Substitutions in a nanobody against a polymerase beta nucleotidyltransferase domain

The target is a bacterial polymerase beta nucleotidyltransferase domain-containing protein.

Target sequence: MKYPTNITNLKDFLELFFKEKNKKVKIILFGSRARNSNTKHSDIDIAIISKEDISEEIVILKELLENSLLPQKVDIINFSKAPDSLKEEILKEGKVWIDLTK

Starting nanobody, numbered sequentially rather than by an antibody scheme: DVQLVESGGGLVQAGGSLRLSCAASGFTLSDYWMYWGRQAPGKGREWVSDIIQDLDLTYYASSVKGRFTISRDNAKNTLYLQMNNLKPEDTALYYCVKKSTDSDGGIYLVWGQGTQVTVSS

In silico complex, binder last:
Amino acid sequence: MKYPTNITNLKDFLELFFKEKNKKVKIILFGSRARNSNTKHSDIDIAIISKEDISEEIVILKELLENSLLPQKVDIINFSKAPDSLKEEILKEGKVWIDLTK
Amino acid sequence: DVQLVESGGGLVQAGGSLRLSCAASGFTLSDYWMYWGRQAPGKGREWVSDIIQDLDLTYYASSVKGRFTISRDNAKNTLYLQMNNLKPEDTALYYCVKKSTDSDGGIYLVWGQGTQVTVSS
Repeated sequence: MKYPTNITNLKDFLELFFKEKNKKVKIILFGSRARNSNTKHSDIDIAIISKEDISEEIVILKELLENSLLPQKVDIINFSKAPDSLKEEILKEGKVWIDLTK
Repeated sequence: DVQLVESGGGLVQAGGSLRLSCAASGFTLSDYWMYWGRQAPGKGREWVSDIIQDLDLTYYASSVKGRFTISRDNAKNTLYLQMNNLKPEDTALYYCVKKSTDSDGGIYLVWGQGTQVTVSS
């Protein structure tokens, strides 16, 4: 699996990762990038929504991204386990970035 | 045009139940991320429950989990909130919300006018 080096190939990496794991997910951008208030150095805030348990996949994914050449920090949230205030933020301003649920 | 019309509110004693309805028109309700919010007197708006239609998943605020159930009836194009074991702190204006995307990819929300729920001790 080819590690990401920028935001564009991060999207391709995430799609391939969850397809190879056979996990149906929605991946939501939130935070400054969803608000269009980001700089190019801003963190990439994503929330992952699935009816399946994806806790193991998130641990693996964080490790893979730490070993990548991607300069931005990727903050990965399991939506089902997020605090109420964070769920509300994602509901109000989050944008569907990747949809593997058909 | 898009409309959301809530009903089913009222005055109820603590421990009681109510079922709220949100009749949707101008769009197919099942195609959208829908939620219930509420606003208590003197407080800000609070998320209560949502339904993610593509995944058939529902989520609840911690304060209502186990007591409230969100559902929909696609034939009637109506969103519901079943509220059981109601408490005085559930007193609020309840409204349904449609999460929409404009042609430029911007997120905007469409709210109903709300239905009042008052829970007496």

All structures and binding effects here are predicted by computation, not measured in a laboratory.

Does changing the binder's Lys99 to Arg give better affinity than the starting design, the first reference? Yes, predicted affinity is better. In CDR3, the lysine rests against target Leu91 and hydrogen-bonds to the backbone of target Ile90, Leu91 and Gly94. Arginine retains all but the Ile90 bond, so the contacts alone do not explain the gain, though its broad guanidinium group may suit these carbonyls better. Arg99 joins the reference.

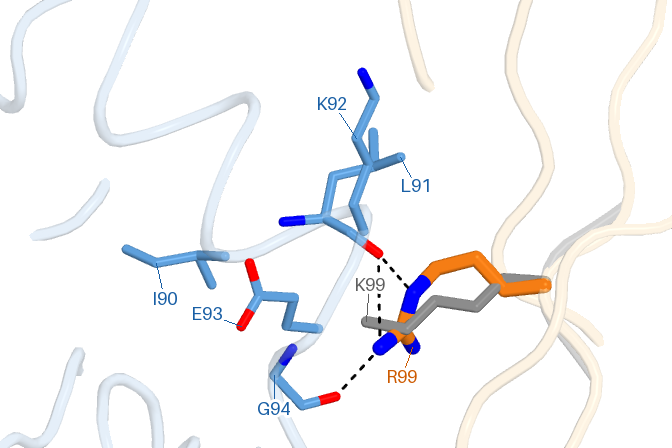
Lys99 to Arg is shown with the old side chain gray, the new one orange, and target residues including Ile90, Leu91 and Gly94 blue. These views use one predicted model apiece and draw its polar contacts as dashes; the text goes by what most predictions agree on, which may be fewer bonds.

What is the verdict on Asp54 to Thr with Leu57 to Met, both in CDR2? Strongly detrimental to predicted binding. In the reference, Asp54 forms salt bridges with target Lys26 and Lys102, while Leu57 lies against target Ser50 and Lys51. The variant cannot be placed reliably on the target. Losing the negative charge is a plausible cause, but this step does not separate the substitutions.

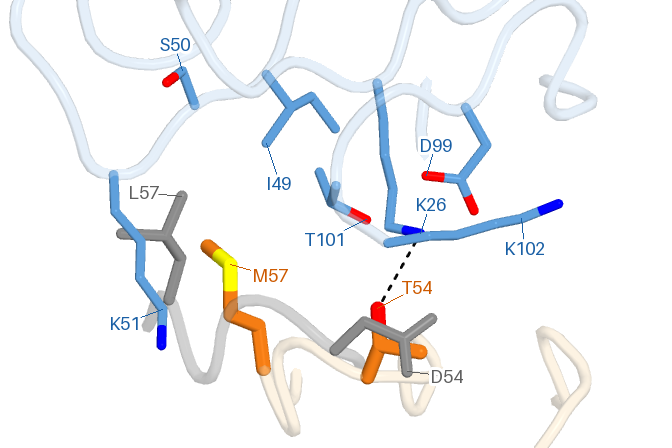
Asp54 to Thr and Leu57 to Met appear with target Lys26, Ser50, Lys51 and Lys102.

Would the Ile107 to Val variant bind better or worse than the reference? Better, by prediction. This CDR3 isoleucine touches target Glu93, whereas valine touches both Glu93 and Lys95, and binder Arg99 gains a hydrogen bond to the target's Ile90 backbone. The shorter side chain may let the loop settle closer. Val107 is carried forward.

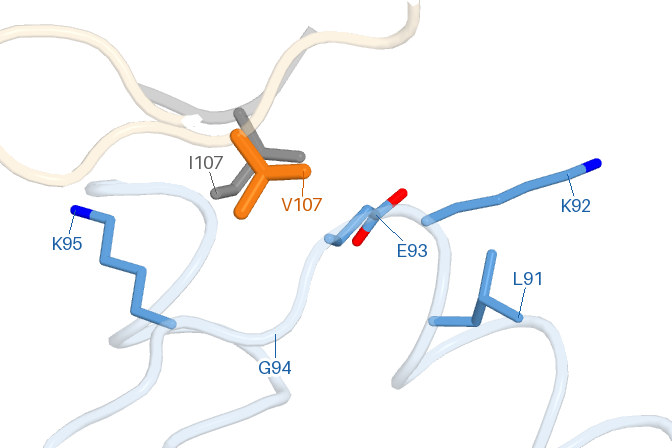
Ile107 to Val is shown beside target Glu93, Gly94 and Lys95.

Ile52 to Arg: keep or toss? Toss; modelled binding worsens sharply. The CDR2 isoleucine sits against target Lys26 and Ile49, and with arginine no dependable complex emerges. A long, positive side chain probably fits poorly between a hydrophobic residue and another positive charge.

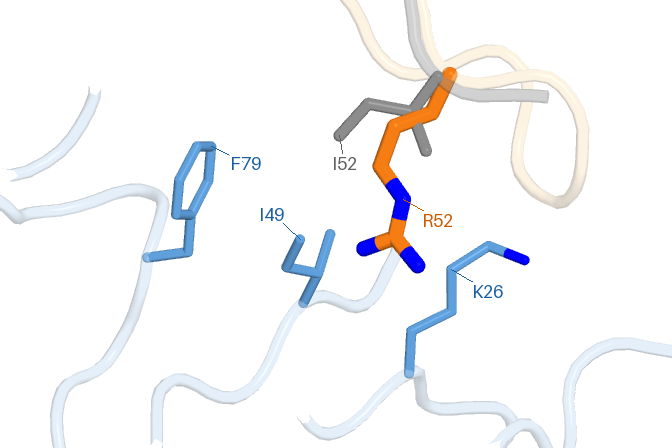
Ile52 to Arg is overlaid on the reference pose, near target Lys26, Ile49 and Phe79.

Do Trp33 to Phe and Gly106 to Ala together improve affinity? No, predicted affinity is far poorer, and the binding mode becomes uncertain. Trp33 in CDR1 covers the target's hydrophobic Ile49, Phe79 and Leu91, while Gly106 in CDR3 only grazes target Lys95. A smaller ring may leave that patch underfilled, although the alanine could also contribute.

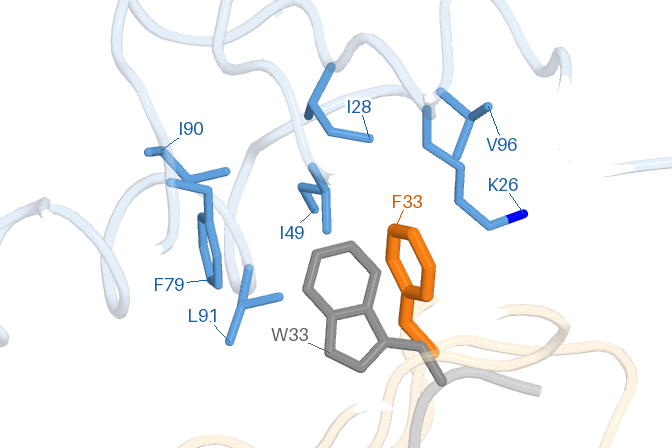
Trp33 to Phe is shown among target Ile28, Ile49, Phe79 and Leu91.

What is the verdict on Arg99 to Gln with Gly106 to Arg? Detrimental, as computed. Gln99 still bonds to the backbone of target Leu91 and Gly94, but gives up the Ile90 bond and the packing against Leu91. Arg106 merely brushes target Arg35 and Asn36. Among other shifts, binder Asp54 loses its salt bridge to target Lys26. Weaker anchoring or a positive charge near basic target residues could be responsible.

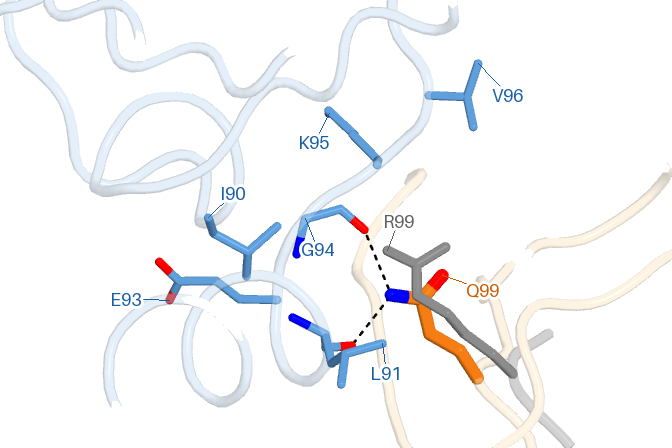
Arg99 to Gln appears with target Ile90, Leu91 and Gly94.

Would Tyr59 to Leu make the nanobody bind better or worse? Worse than the reference, in the model. The CDR2 tyrosine spans target Phe79, Ser80 and Lys87, but leucine reaches only Phe79. Hydrogen bonds from binder Trp47 to target Glu88 and from binder Leu55 to target Lys51 also disappear, suggesting that leucine disturbs its neighbours' fit.

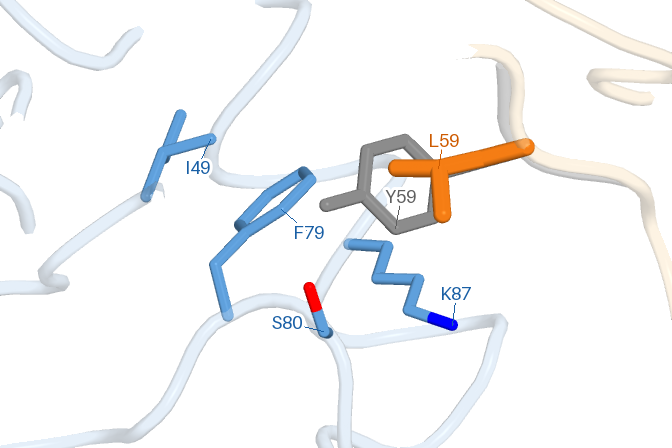
Tyr59 to Leu is shown beside target Phe79, Ser80 and Lys87.

Asp56 to Arg with Leu57 to Glu: keep or toss? Toss; binding is predicted to be much worse, with no convincing placement on the target. In the reference, Asp56 in CDR2 lightly touches target Lys51, and Leu57 leans on target Ser50 and Lys51. Arginine may repel that lysine, and glutamate may be a poor substitute for a nonpolar contact.

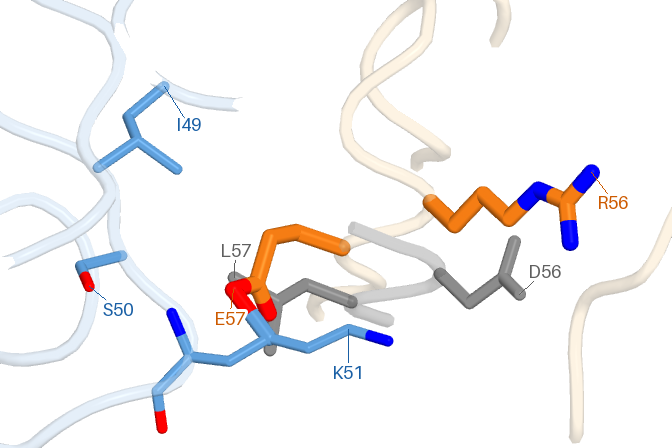
Asp56 to Arg and Leu57 to Glu appear with target Ile49, Ser50 and Lys51.

Does Asp56 to Ile with Gly106 to Tyr give better affinity? No, computed affinity is far poorer, and the complex is poorly defined. The original residues only skim target Lys51 and Lys95, respectively, so lost contacts explain little. Aspartate and glycine often support tight turns, and either substitution might distort its loop.

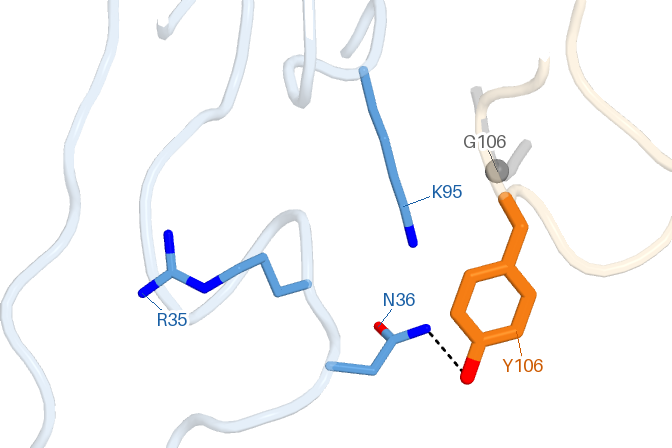
Gly106 to Tyr is shown near target Arg35, Asn36 and Lys95.

What is the verdict on Tyr59 to Thr? Neutral for predicted binding, so the reference keeps tyrosine. Threonine loses target Ser80 and Lys87 and hardly reaches Phe79. The aromatic ring thus appears dispensable, and the contacts do not explain why threonine is tolerated when leucine is not.

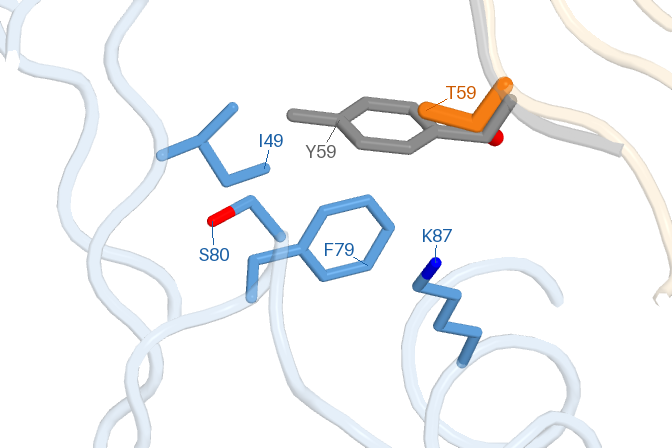
Tyr59 to Thr appears with target Phe79, Ser80 and Lys87.

Would the Arg99 to Ser variant bind better or worse? Far worse, by prediction, with no trustworthy bound arrangement. Serine is probably too short to reach the backbone of target Ile90, Leu91 and Gly94, where arginine donates hydrogen bonds.

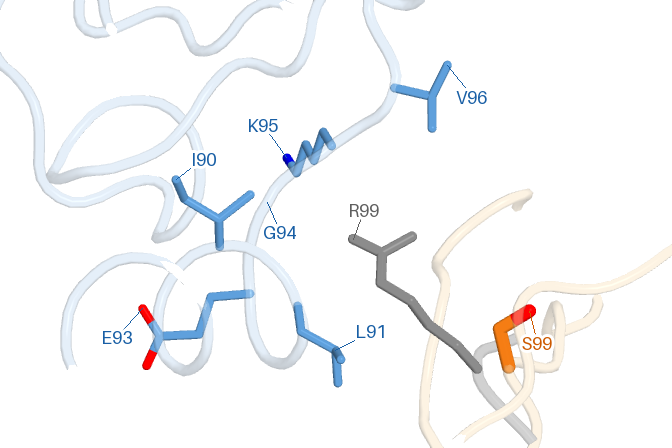
Arg99 to Ser is overlaid on the reference pose, near target Ile90, Leu91 and Gly94.

Tyr59 to Lys: keep or toss? Toss; expected binding falls steeply, and the nanobody finds no clear position. Tyrosine lies against target Phe79, Ser80 and Lys87, so lysine would bring a positive charge next to a hydrophobic ring and another lysine, a likely mismatch.

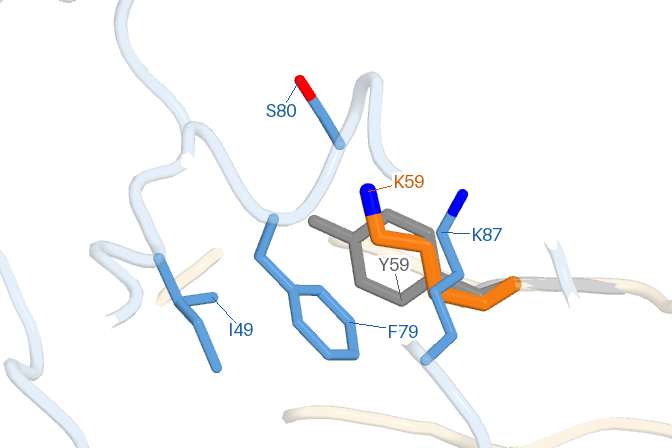
Tyr59 to Lys is overlaid on the reference pose, near target Phe79, Ser80 and Lys87.

Does Asp54 to Thr alone improve affinity? No, predicted affinity is far poorer, without a reliable complex. Threonine cannot reproduce the aspartate's salt bridge to target Lys26, which seems to outweigh any repulsion from nearby target Asp99. This substitution is enough for a large loss even without the earlier Leu57 to Met.

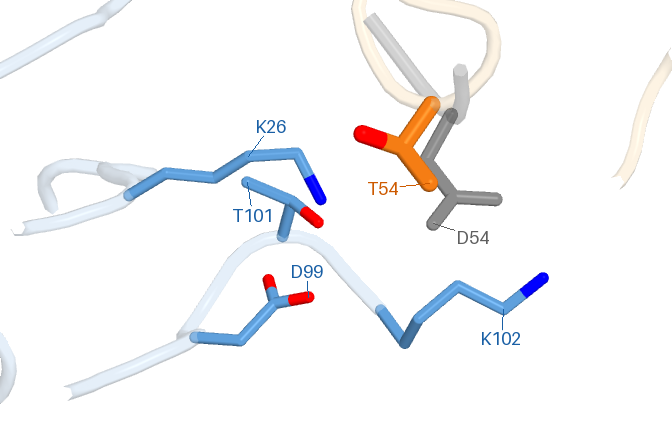
Asp54 to Thr is overlaid on the reference pose, near target Lys26, Asp99 and Lys102.

What is the verdict on Asp50 to Ile with Gly106 to Asp? Beneficial to modelled binding. Ile50 in CDR2 meets target Leu91 as the aspartate does, but offers it a nonpolar partner. Where glycine only grazes target Lys95, Asp106 forms a salt bridge with it and a hydrogen bond to target Asn36. The binder's framework Trp47 also rearranges its contacts, gaining target Leu91. Either substitution or both may supply the benefit, and both enter the reference.

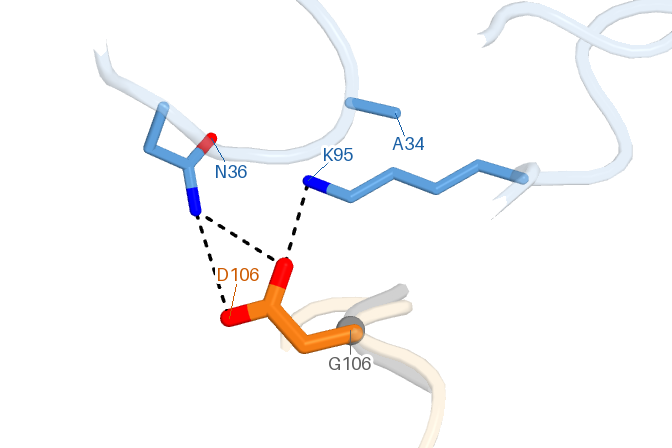
Gly106 to Asp is shown with target Ala34, Asn36 and Lys95.

Would the Tyr108 to Phe variant bind better or worse? Neither; the prediction is about the same. This CDR3 position makes no lasting target contact with either ring, so the hydroxyl seems to matter little. The reference retains Tyr108.

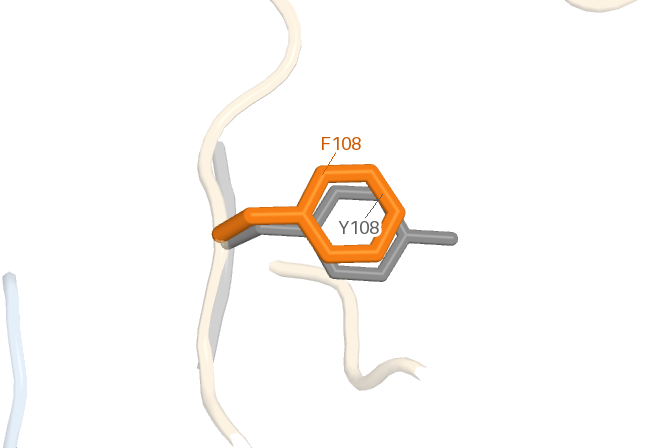
Tyr108 to Phe is shown with no target residue close enough to draw.

Gln53 to Asn in CDR2 with Asp102 to Thr in CDR3: keep or toss? Toss; predicted binding worsens. Neither original residue touches the target consistently, and of the replacements only Asn53 brushes it, at Lys26. Binder Ile52 shifts from target Ile49 to Lys26, which suggests a change in loop shape, though direct contacts leave the loss unexplained.

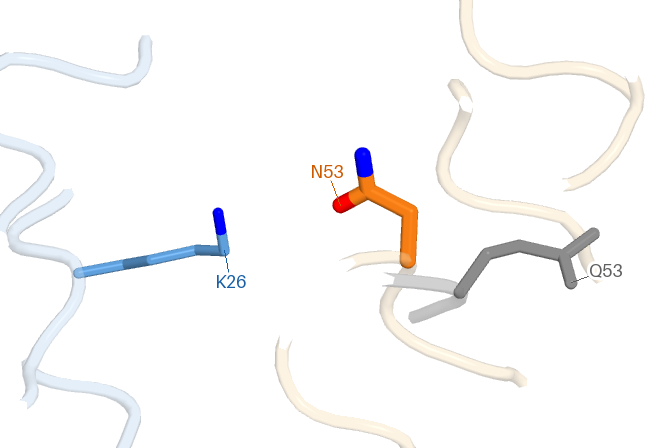
Gln53 to Asn appears beside target Lys26.

Does Leu57 to Glu alone give better affinity? No, computed affinity is poorer. Both side chains rest on target Lys51, but glutamate forms no salt bridge with it. Neighbouring binder residues gain some packing, while Trp47 loses its hydrogen bond to the target's Asp84 backbone. The carboxylate may pay for shedding water without a compensating interaction.

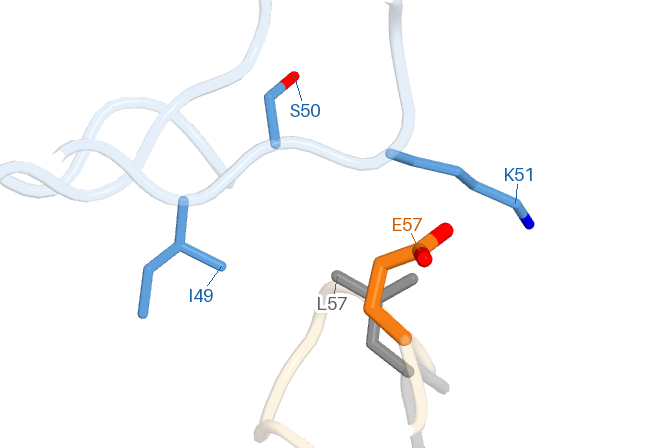
Leu57 to Glu is shown with target Ile49, Ser50 and Lys51.

What is the verdict on Leu57 to Glu with Gly105 to Trp? Detrimental, by prediction. Glu57 again takes leucine's place against target Lys51. In CDR3, Gly105 skims target Lys95, and the much larger tryptophan adds only a faint touch on target Val96, apparently too little to offset the glutamate.

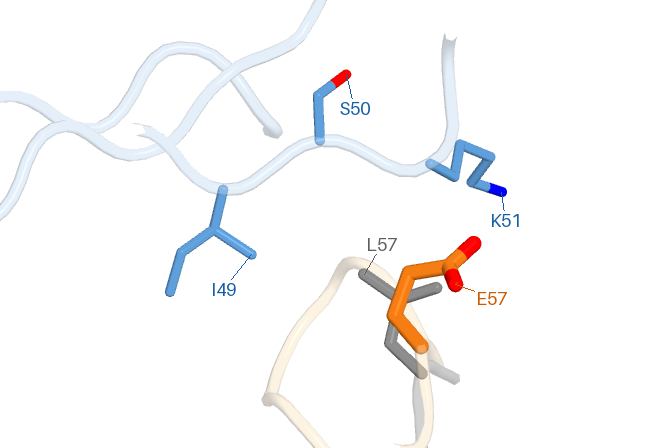
Leu57 to Glu appears near target Ile49, Ser50 and Lys51.

Would the Arg99 to Glu variant bind better or worse? Far worse in the model, which cannot settle on a complex. Arginine donates hydrogen bonds to the backbone of target Ile90, Leu91 and Gly94. A carboxylate cannot do so, and probably repels those carbonyl oxygens.

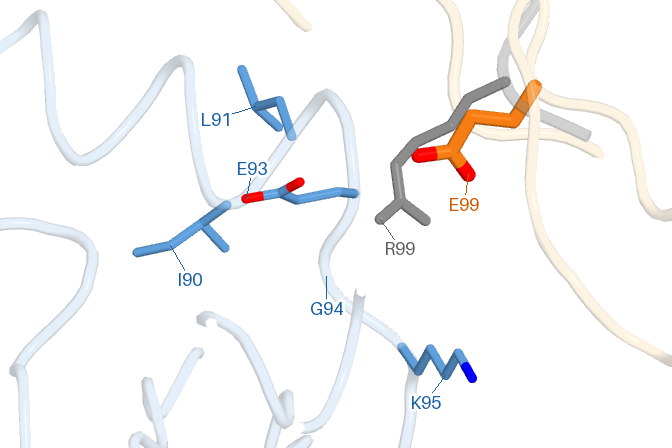
Arg99 to Glu is overlaid on the reference pose, near target Ile90, Leu91 and Gly94.

The best design overall carries Asp50 to Ile, Lys99 to Arg, Gly106 to Asp and Ile107 to Val. It is predicted to bind far better than the start, with moderate confidence in its modelled interface.

Final sequence: DVQLVESGGGLVQAGGSLRLSCAASGFTLSDYWMYWGRQAPGKGREWVSIIIQDLDLTYYASSVKGRFTISRDNAKNTLYLQMNNLKPEDTALYYCVKRSTDSDGDVYLVWGQGTQVTVSS

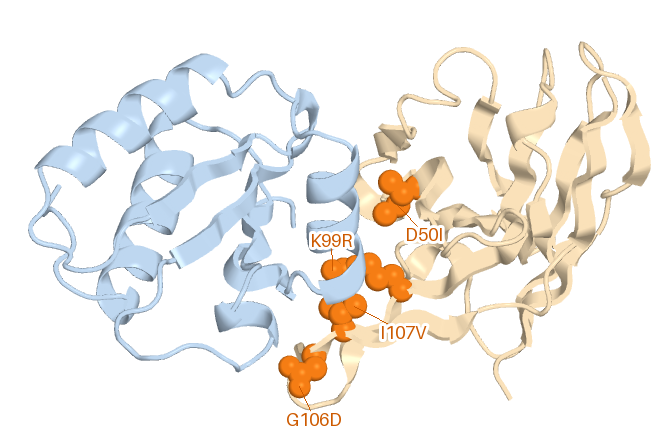
The whole final complex shows the target in pale blue, the binder in pale orange, and side chains that differ from the start as orange spheres.

The predictions favor a binder that covers target Ile49 and Leu91 with nonpolar side chains, here Trp33, Trp47, Ile50 and Ile52. Around that patch they favor a long hydrogen-bond donor at binder position 99, with arginine the best tried, and Asp54 paired with target Lys26. Valine is preferred to isoleucine at binder position 107. Ile50 and Asp106, the latter facing target Lys95 and Asn36, are supported only as a pair. Binder Leu57 on target Lys51, Tyr59 on target Phe79 and Ser62 bonded to target Asp84 complete the main contacts, although threonine serves about as well at position 59 and Ser62 is untested.

On the binder, the predictions argue against short or acidic residues at position 99, positive charge at 52 or 59, leucine at 59, loss of the acid at 54 and glutamate at 57. Shrinking Trp33 or replacing Asp56 also looks risky, though that evidence comes only from paired substitutions.